Designing an antibody Fv against a Phaeodactylibacter sorting domain protein

The starting design is an antibody Fv that sits on several strands and a connecting loop of its target, a secretion system C-terminal sorting domain-containing protein from Phaeodactylibacter. Every structure and effect on binding here is computed, not measured, and reflects how a structure prediction model judges the interface.

Target sequence, possibly one domain of the protein: MKTLLLFVTILGLAATANPYASNHLQSEETLGGSITVENVVVLLTTTNDPSENILTIEVYDGAMVVMSFTGCGASVCRNNISLLANGTYSVVVTTDAGSFSGGITK

Starting design: VH: EVQLVQSGAEVKKPGSSVKVSCKASGGIFSSFILSWVRQAPGQGLEWMGVIAPIIDAPNYAQKFQGRVTITADESTSTAYMELSSLRSEDTAVYYCARVLPSSNALLSWGQGTLVTVSS VL: NFMLTQPHSVSESPGKTVTISCTRSSGSIGSSYVQWYQQRPGSAPTTVIYENSKRPSGVPDRFSGSIDSSSNSASLTISGLKTEDEADYYCQSVDYSHRQYVFGGGTKLTVL

Co-folded model of the target and the binder:
Amino acid sequence: MKTLLLFVTILGLAATANPYASNHLQSEETLGGSITVENVVVLLTTTNDPSENILTIEVYDGAMVVMSFTGCGASVCRNNISLLANGTYSVVVTTDAGSFSGGITK
Amino acid sequence: EVQLVQSGAEVKKPGSSVKVSCKASGGIFSSFILSWVRQAPGQGLEWMGVIAPIIDAPNYAQKFQGRVTITADESTSTAYMELSSLRSEDTAVYYCARVLPSSNALLSWGQGTLVTVSS
Amino acid sequence: NFMLTQPHSVSESPGKTVTISCTRSSGSIGSSYVQWYQQRPGSAPTTVIYENSKRPSGVPDRFSGSIDSSSNSASLTISGLKTEDEADYYCQSVDYSHRQYVFGGGTKLTVL
């Protein structure tokens, strides 16, 4: 049961840094970040910890991956989602320290 | 190395239900995507559905909508497929498989579970 | 929903080359990846090609995959046929608009 739902906002305000510090134990740690749709066609993903690097980004329609991105290797990634059909999706971001997820509407 | 181990063969009567388990090891279960495929004797592969445990939102094949339920239990690293209102044509080997997210390829397959539906 | 059509059976002699086709009924073959599975009698399927043309580790390079937009099809080519290649072969793709995995009907390869 995953509890973290992030809704995409139009405002590009930086997510406030949360107290989920990088020194938490691995076993139950949920890494935080933000998932935003910019300019309708750009998927912006960030980690709250600038030293935490994004490895994969998967866009889900239900349990089905409809887009995936690799090769970012940074705390901030921008990926082209212009070919993604309009709708509501779940996004799972996997980092070198864990994963986080949230919802988007395109 | 990902390994998928399924529950043993079952014999069922028409009108009953069967629940097949698929225990995953060799990775982080919440990151797995697991698909279910069956094969009736002498027939081809038939997709049944898929679940991503981190999302907990299955997709079902249109043919099985209303009869199939796919679930995952993170605490035991086990996925389940339950098929209800069984008929003789549901006699098949049932497979679970791990999905590669970039392409939805089925790269790791369980050993299969024979379900026989007979009166 | 689209369908994937394969020949029911193909046969060829050891050492020769065989090609198994997988034709998509509607929409472009290139709009989603095509996978190929090998299934020997009594065994679970194994993946021989994913993402149109990639081989998993351990699959010999005599197995190759391709797609052809003009015939709207994918092909599995097995060169240097061995008796161990005798198996059923399935192609698979995804219909993203209907959230469905789609399998071809399967091809029985006989090595004479």

Binder residues are marked VH or VL, and numbering runs sequentially along each chain. VH I33, V50, A52, I54 and I55 cover a hydrophobic patch formed by target Y60, A63 and V92. VH A57, N59 and N104 hydrogen-bond to the target backbone from A63 to V65. VL V94, Y96 and Y101 cover target M64 and V66, while VL R99 forms a salt bridge with target D61.

Candidate 1. What happens when the starting design takes VH S31R in CDR-H1 and VL Q100D in CDR-L3? Prediction: The modelled interaction gets stronger. The serine has no steady contact, whereas the arginine forms a salt bridge with target E58 and both packs against and hydrogen-bonds to target T94. VL position 100 only grazes target M64 either way. The pose shifts, and VH A57 leaves target G62. The new charge pair is the likelier cause, though neither mutation is tested alone. This becomes the working design.

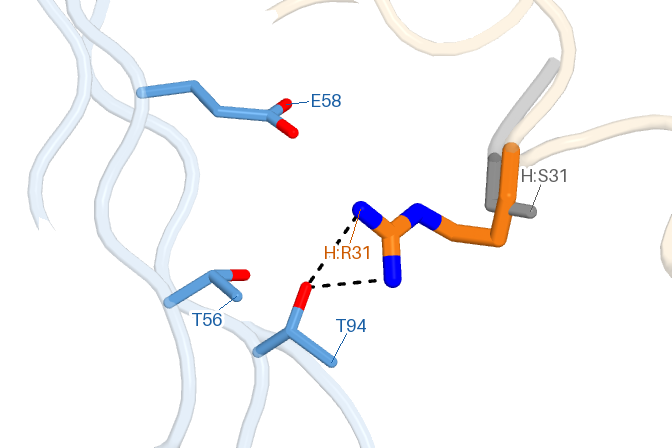
VH S31R is shown with the old side chain in gray, the new one in orange, and target T56, E58 and T94 in blue. Throughout, dashed lines are the polar contacts of just the one model drawn; some don't hold up in repeat predictions, and the text doesn't count them.

Candidate 2. How does the working design respond to VH I55A in CDR-H2 and VL Y101L in CDR-L3? Prediction: The predicted effect is negative. Alanine trades the isoleucine's contacts with target Y60 and V92 for G62 and A63, and leucine loses the tyrosine's hold on target M64. In the shifted pose VH I54 picks up target Y60 and S90, apparently too little to replace the lost hydrophobic packing.

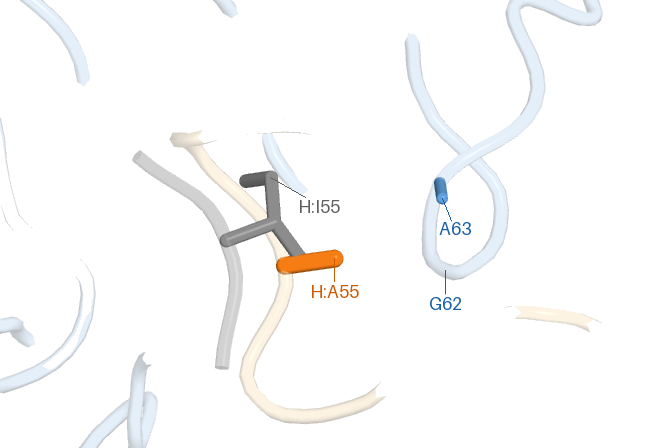
VH I55A appears beside target G62 and A63, with the old binder laid onto the new pose.

Candidate 3. What about VH N104Y in CDR-H3 with VL D100N? Prediction: The modelled interaction gets much weaker. Beforehand, VH N104 hydrogen-bonds to the backbone of target V65, and VL D100 brushes target M64. The candidate cannot be placed reliably, so its contacts are unknown. A bulky ring may fit poorly where a small amide meets the backbone.

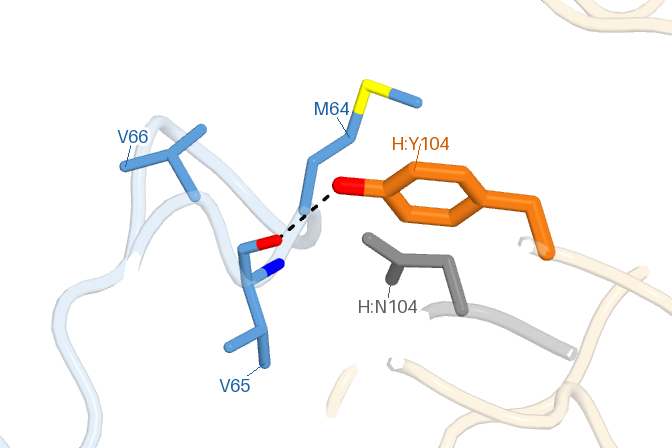
VH N104Y is drawn with target M64, V65 and V66.

Candidate 4. What follows from VH P101D and VH S102H, neighbours in CDR-H3? Prediction: The predicted effect is strongly negative. The proline rests against target E58 and the serine skims target S68, but no dependable pose emerges for their replacements. Repulsion between the new aspartate and target E58 is plausible, although the histidine may contribute.

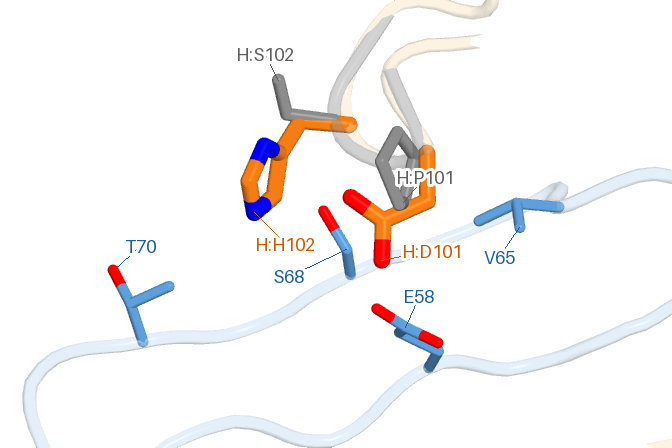
VH P101D and S102H are laid onto the earlier pose, near target E58, V65, S68 and T70.

Candidate 5. How do VH I33V in CDR-H1 and VH S102I fare? Prediction: Together they weaken the modelled interaction. The shorter valine scarcely reaches target Y60, against which VH I33 packs. VH I102 gains packing along target V65 to S68 and a backbone hydrogen bond with V65, but VH N104 loses its own bond there. New contacts can come at the expense of existing ones.

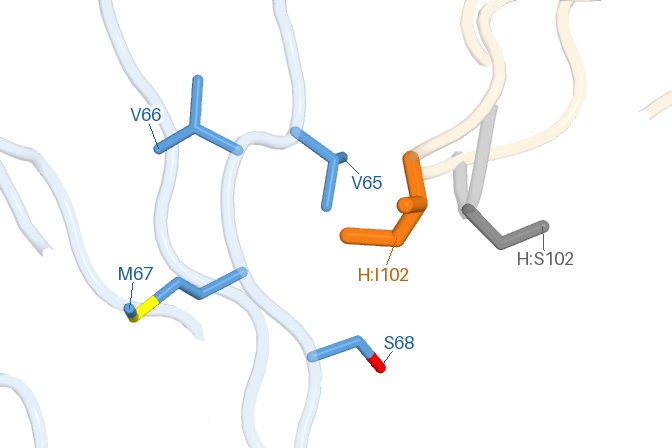
VH S102I lies by target V65, V66, M67 and S68, with the old binder overlaid on the new pose.

Candidate 6. What do two glycines, VH S102G and VL D100G, do? Prediction: The modelled interaction becomes far weaker. Both positions make only glancing contact before and after, so the contacts do not explain the result. The pose shifts, and glycine's flexibility may unsettle the two CDR3 loops.

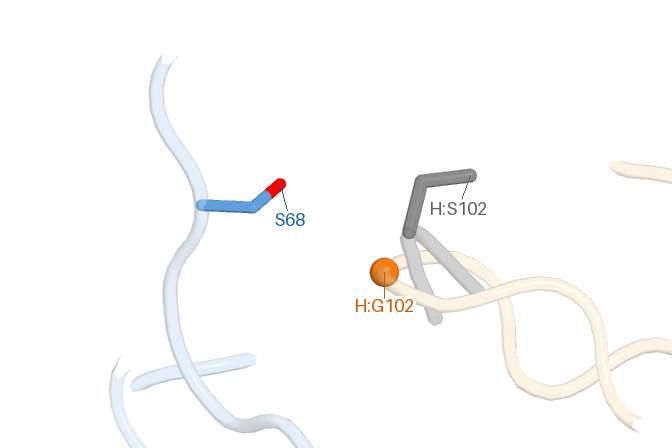
VH S102G is shown near target S68, with the old binder laid onto the new pose.

Candidate 7. Where do VH R31K and VH P101G lead? Prediction: Their predicted effect is negative. Lysine keeps the hydrogen bond to target T94 but loses arginine's packing there and its salt bridge with target E58. Glycine gives up most of the proline's contact with that same glutamate. Both mutations loosen the hold on target E58, which may explain the outcome.

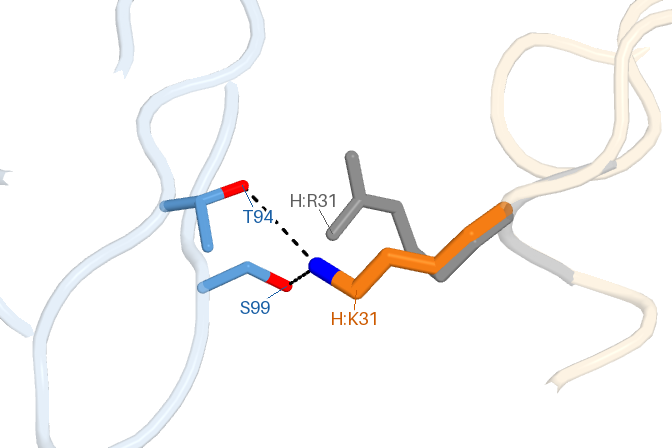
VH R31K appears with target T94 and S99, the old binder overlaid on the new pose.

Candidate 8. What if CDR-H2 takes VH I51F and VH A52V? Prediction: A much weaker modelled interaction results. In the working design, both residues lightly touch target A63, and VH A52 also grazes target Y60. The candidate has no trustworthy pose. Both replacements are larger, so they may crowd this patch or distort the binder's loop.

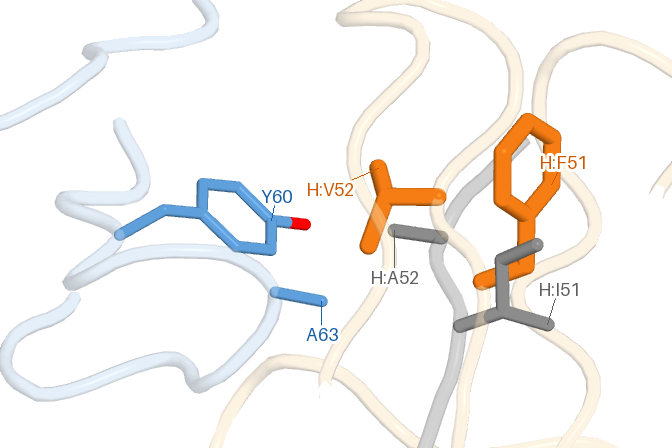
VH A52V and I51F are drawn with target Y60 and A63.

Candidate 9. What comes of VH I33N with VH P58T in CDR-H2? Prediction: The predicted effect is positive. Asparagine replaces packing against target Y60 with a hydrogen bond, a reminder that tyrosine offers a polar hydroxyl as well as a ring. VH position 58 still only brushes target A63. As the pose shifts, VH I55 gains target S90 and VH A57 settles against target G62 and A63. Either the new bond or the reseated loop could be responsible, and both mutations join the working design.

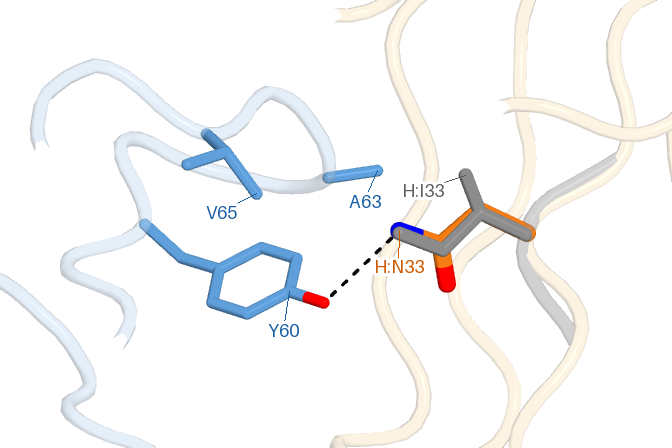
VH I33N is shown with target Y60, A63 and V65, the old binder laid onto the new pose.

Candidate 10. How does CDR-H3 respond to VH P101R and VH L106F? Prediction: The modelled interaction is about the same. Arginine keeps the packing against target E58, adding a salt bridge to it and a hydrogen bond to target T94. VH position 106 has no steady contact either way. The pose shifts and framework residue VH W47 loses target M64, perhaps offsetting the gains. Neither mutation is kept.

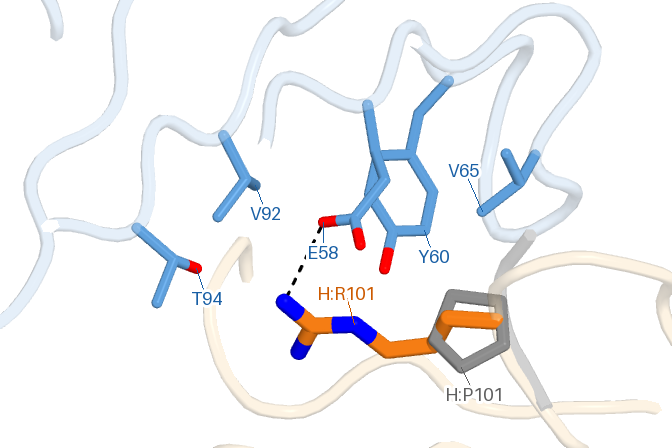
VH P101R appears among target E58, Y60, V65, V92 and T94.

Candidate 11. What is the effect of VH D56Y in CDR-H2 and VL Y96L in CDR-L3? Prediction: The predicted effect is roughly neutral. The new tyrosine merely skims target A21, where aspartate has no steady contact. Leucine keeps target V66 but loses target L5, and VH W47 leaves target M64 as the pose moves. These losses appear tolerable, and the working design stays.

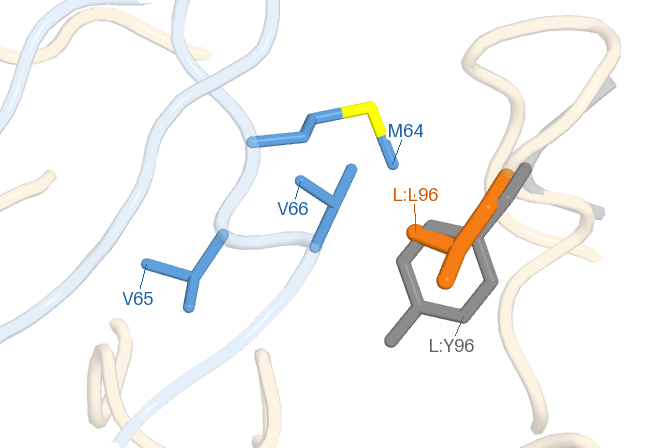
VL Y96L sits by target M64, V65 and V66, with the old binder overlaid on the new pose.

Candidate 12. What happens with two tyrosines, VH N59Y in CDR-H2 and VH N104Y? Prediction: The modelled interaction gets far weaker. VH N59 packs against target G62 and A63 and hydrogen-bonds to the backbone of A63 and M64, whereas its replacement only leans on M64. VH Y104 keeps the bond to target V65 and adds packing on M64 and V65, but the pose shifts and VL Y101 loses target M64. Extra aromatic surface seems a poor substitute for well-placed amides.

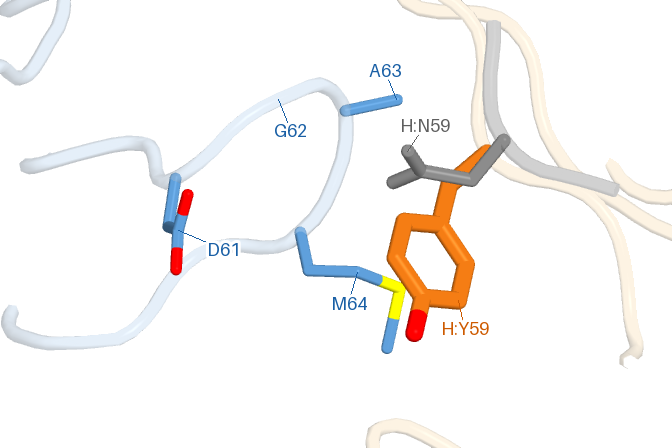
VH N59Y is drawn with target D61, G62, A63 and M64.

Candidate 13. How about VH N104F with VL R99E in CDR-L3? Prediction: The predicted effect is large and negative. Phenylalanine packs against target M64 and V65, but its side chain cannot hydrogen-bond. Glutamate touches target M64 and turns the salt bridge with target D61 into a meeting of like charges. In the shifted pose, VH W47 loses target M64 and VH N59 loses part of its grip. Repulsion and lost hydrogen bonds probably both contribute.

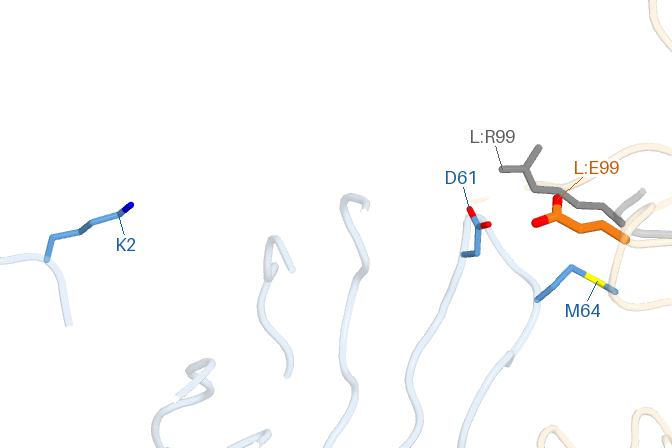
VL R99E is shown with target K2, D61 and M64.

Candidate 14. What do VL S31D in CDR-L1 and VL S97I in CDR-L3 bring? Prediction: The modelled interaction hardly changes. As the pose shifts, VL position 31 swaps faint contact with target L4 and L5 for faint contact with F7, and VL position 97 still has no steady partner. Both seem peripheral, and neither mutation is carried forward.

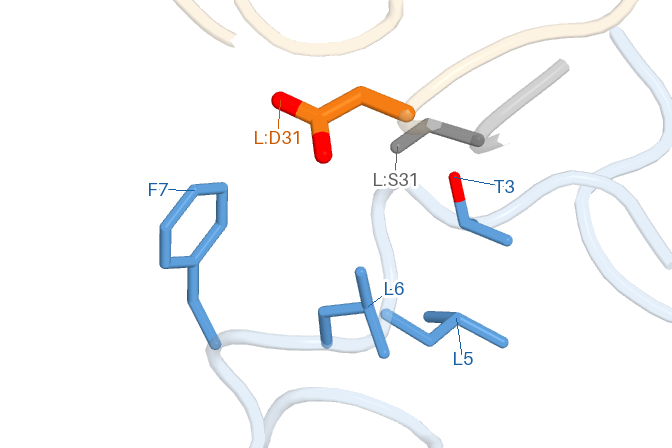
VL S31D appears near target T3, L5, L6 and F7.

Candidate 15. What results from VH D56F with VL S32N in CDR-L1? Prediction: The predicted effect is close to neutral. The pose moves, but neither position engages the target steadily before or after, so the new side chains presumably have little to act on. The working design is unchanged.

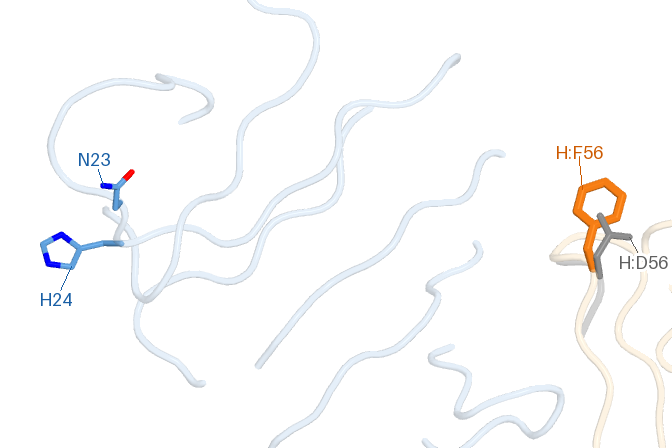
VH D56F is drawn with target N23 and H24.

Candidate 16. How do VH I54S in CDR-H2 and VL G30H in CDR-L1 compare with the working design? Prediction: The modelled interaction stays about level. In a shifted pose, serine only grazes target V92, against which the isoleucine packs, and VL position 30 remains without steady contact. This particular hydrophobic contact looks dispensable, but the mutations are not adopted.

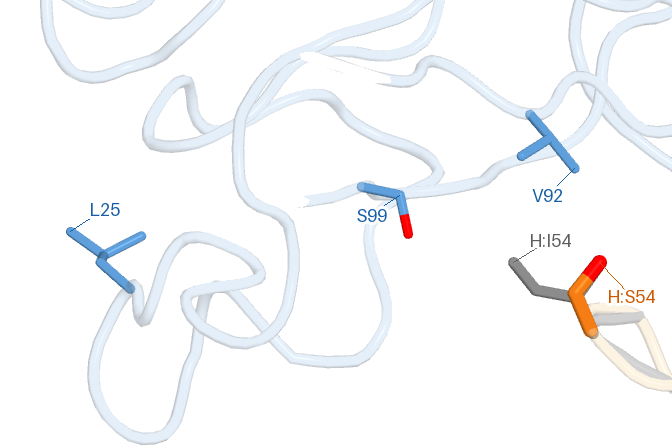
VH I54S is shown with target L25, V92 and S99.

Candidate 17. What about the aromatic pair VH P101W and VL S31F? Prediction: The predicted effect is essentially neutral. Tryptophan extends the proline's contact with target E58 to T56 and T70. Phenylalanine brushes the target's N-terminal stretch, and VL Y33 gains target T9 as the pose shifts. The wider contact brings no evident benefit, so the working design stands.

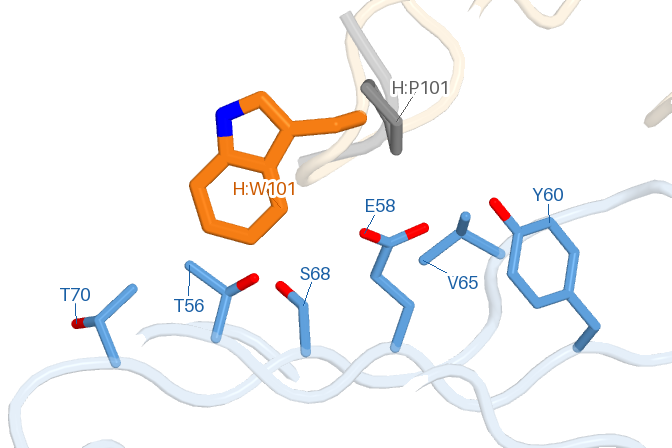
VH P101W appears among target T56, E58, Y60, V65, S68 and T70.

Candidate 18. What happens when VH F32L in CDR-H1 accompanies VH P101R? Prediction: The modelled interaction gets stronger. Where proline only packs against target E58, arginine adds a salt bridge and reaches target V65. VH position 32 has no steady contact either way, but the pose shifts. Because the same arginine is part of the neutral candidate 10, its partner mutation seems to matter, perhaps through how the loops sit. Both mutations are kept.

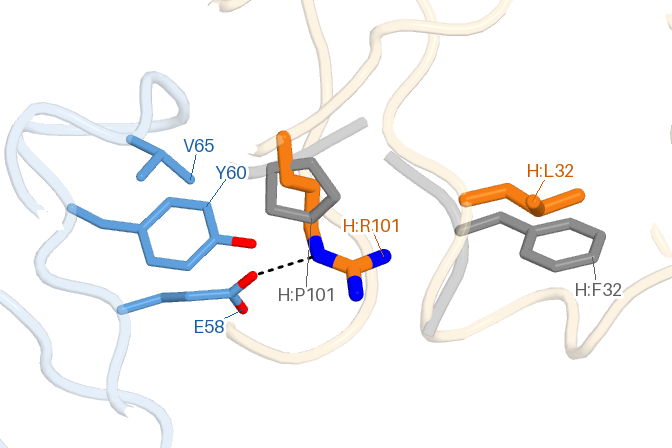
VH P101R and F32L are drawn with target E58, Y60 and V65.

Candidate 18 is the best design overall, carrying VH S31R, F32L, I33N, P58T and P101R with VL Q100D. Its interface is confidently predicted, and its modelled interaction is far stronger than that of the starting design.

Final design: VH: EVQLVQSGAEVKKPGSSVKVSCKASGGIFSRLNLSWVRQAPGQGLEWMGVIAPIIDATNYAQKFQGRVTITADESTSTAYMELSSLRSEDTAVYYCARVLRSSNALLSWGQGTLVTVSS VL: NFMLTQPHSVSESPGKTVTISCTRSSGSIGSSYVQWYQQRPGSAPTTVIYENSKRPSGVPDRFSGSIDSSSNSASLTISGLKTEDEADYYCQSVDYSHRDYVFGGGTKLTVL

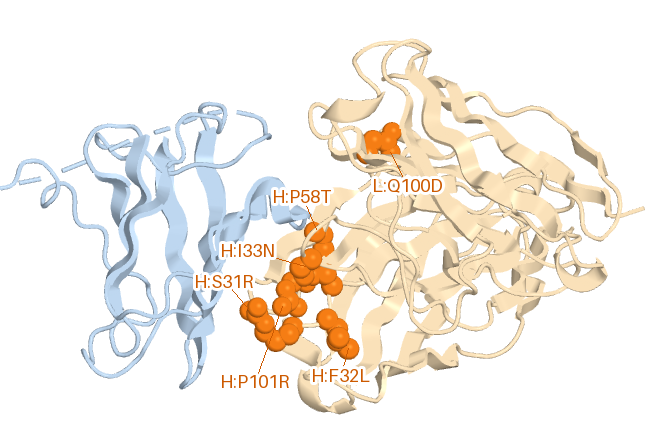
The whole final complex shows the target in pale blue, the binder in pale orange, and side chains that differ from the start as orange spheres.

Because mutations come in pairs, the lessons for single positions are inferences. The predictions favor arginines facing the target's acidic residues: VL R99 at target D61 and VH R101 at target E58, with VH R31 bonding to nearby target T94. They also favor compact hydrogen-bonding side chains, namely VH N33 at target Y60, and VH N59 and N104 along the target backbone from A63 to V65.

Around these, they favor hydrophobic packing of the appropriate size: small VH A52 and A57 by target A63, VH I55 on target Y60, and VL Y101 on target M64. VH positions 54 and 56 and the tested CDR-L1 positions appear more forgiving. The changes to avoid are acidic side chains opposite target E58 or D61, aromatic rings at VH 59 or 104, added bulk at VH 51 and 52, and glycines at the tested CDR3 positions.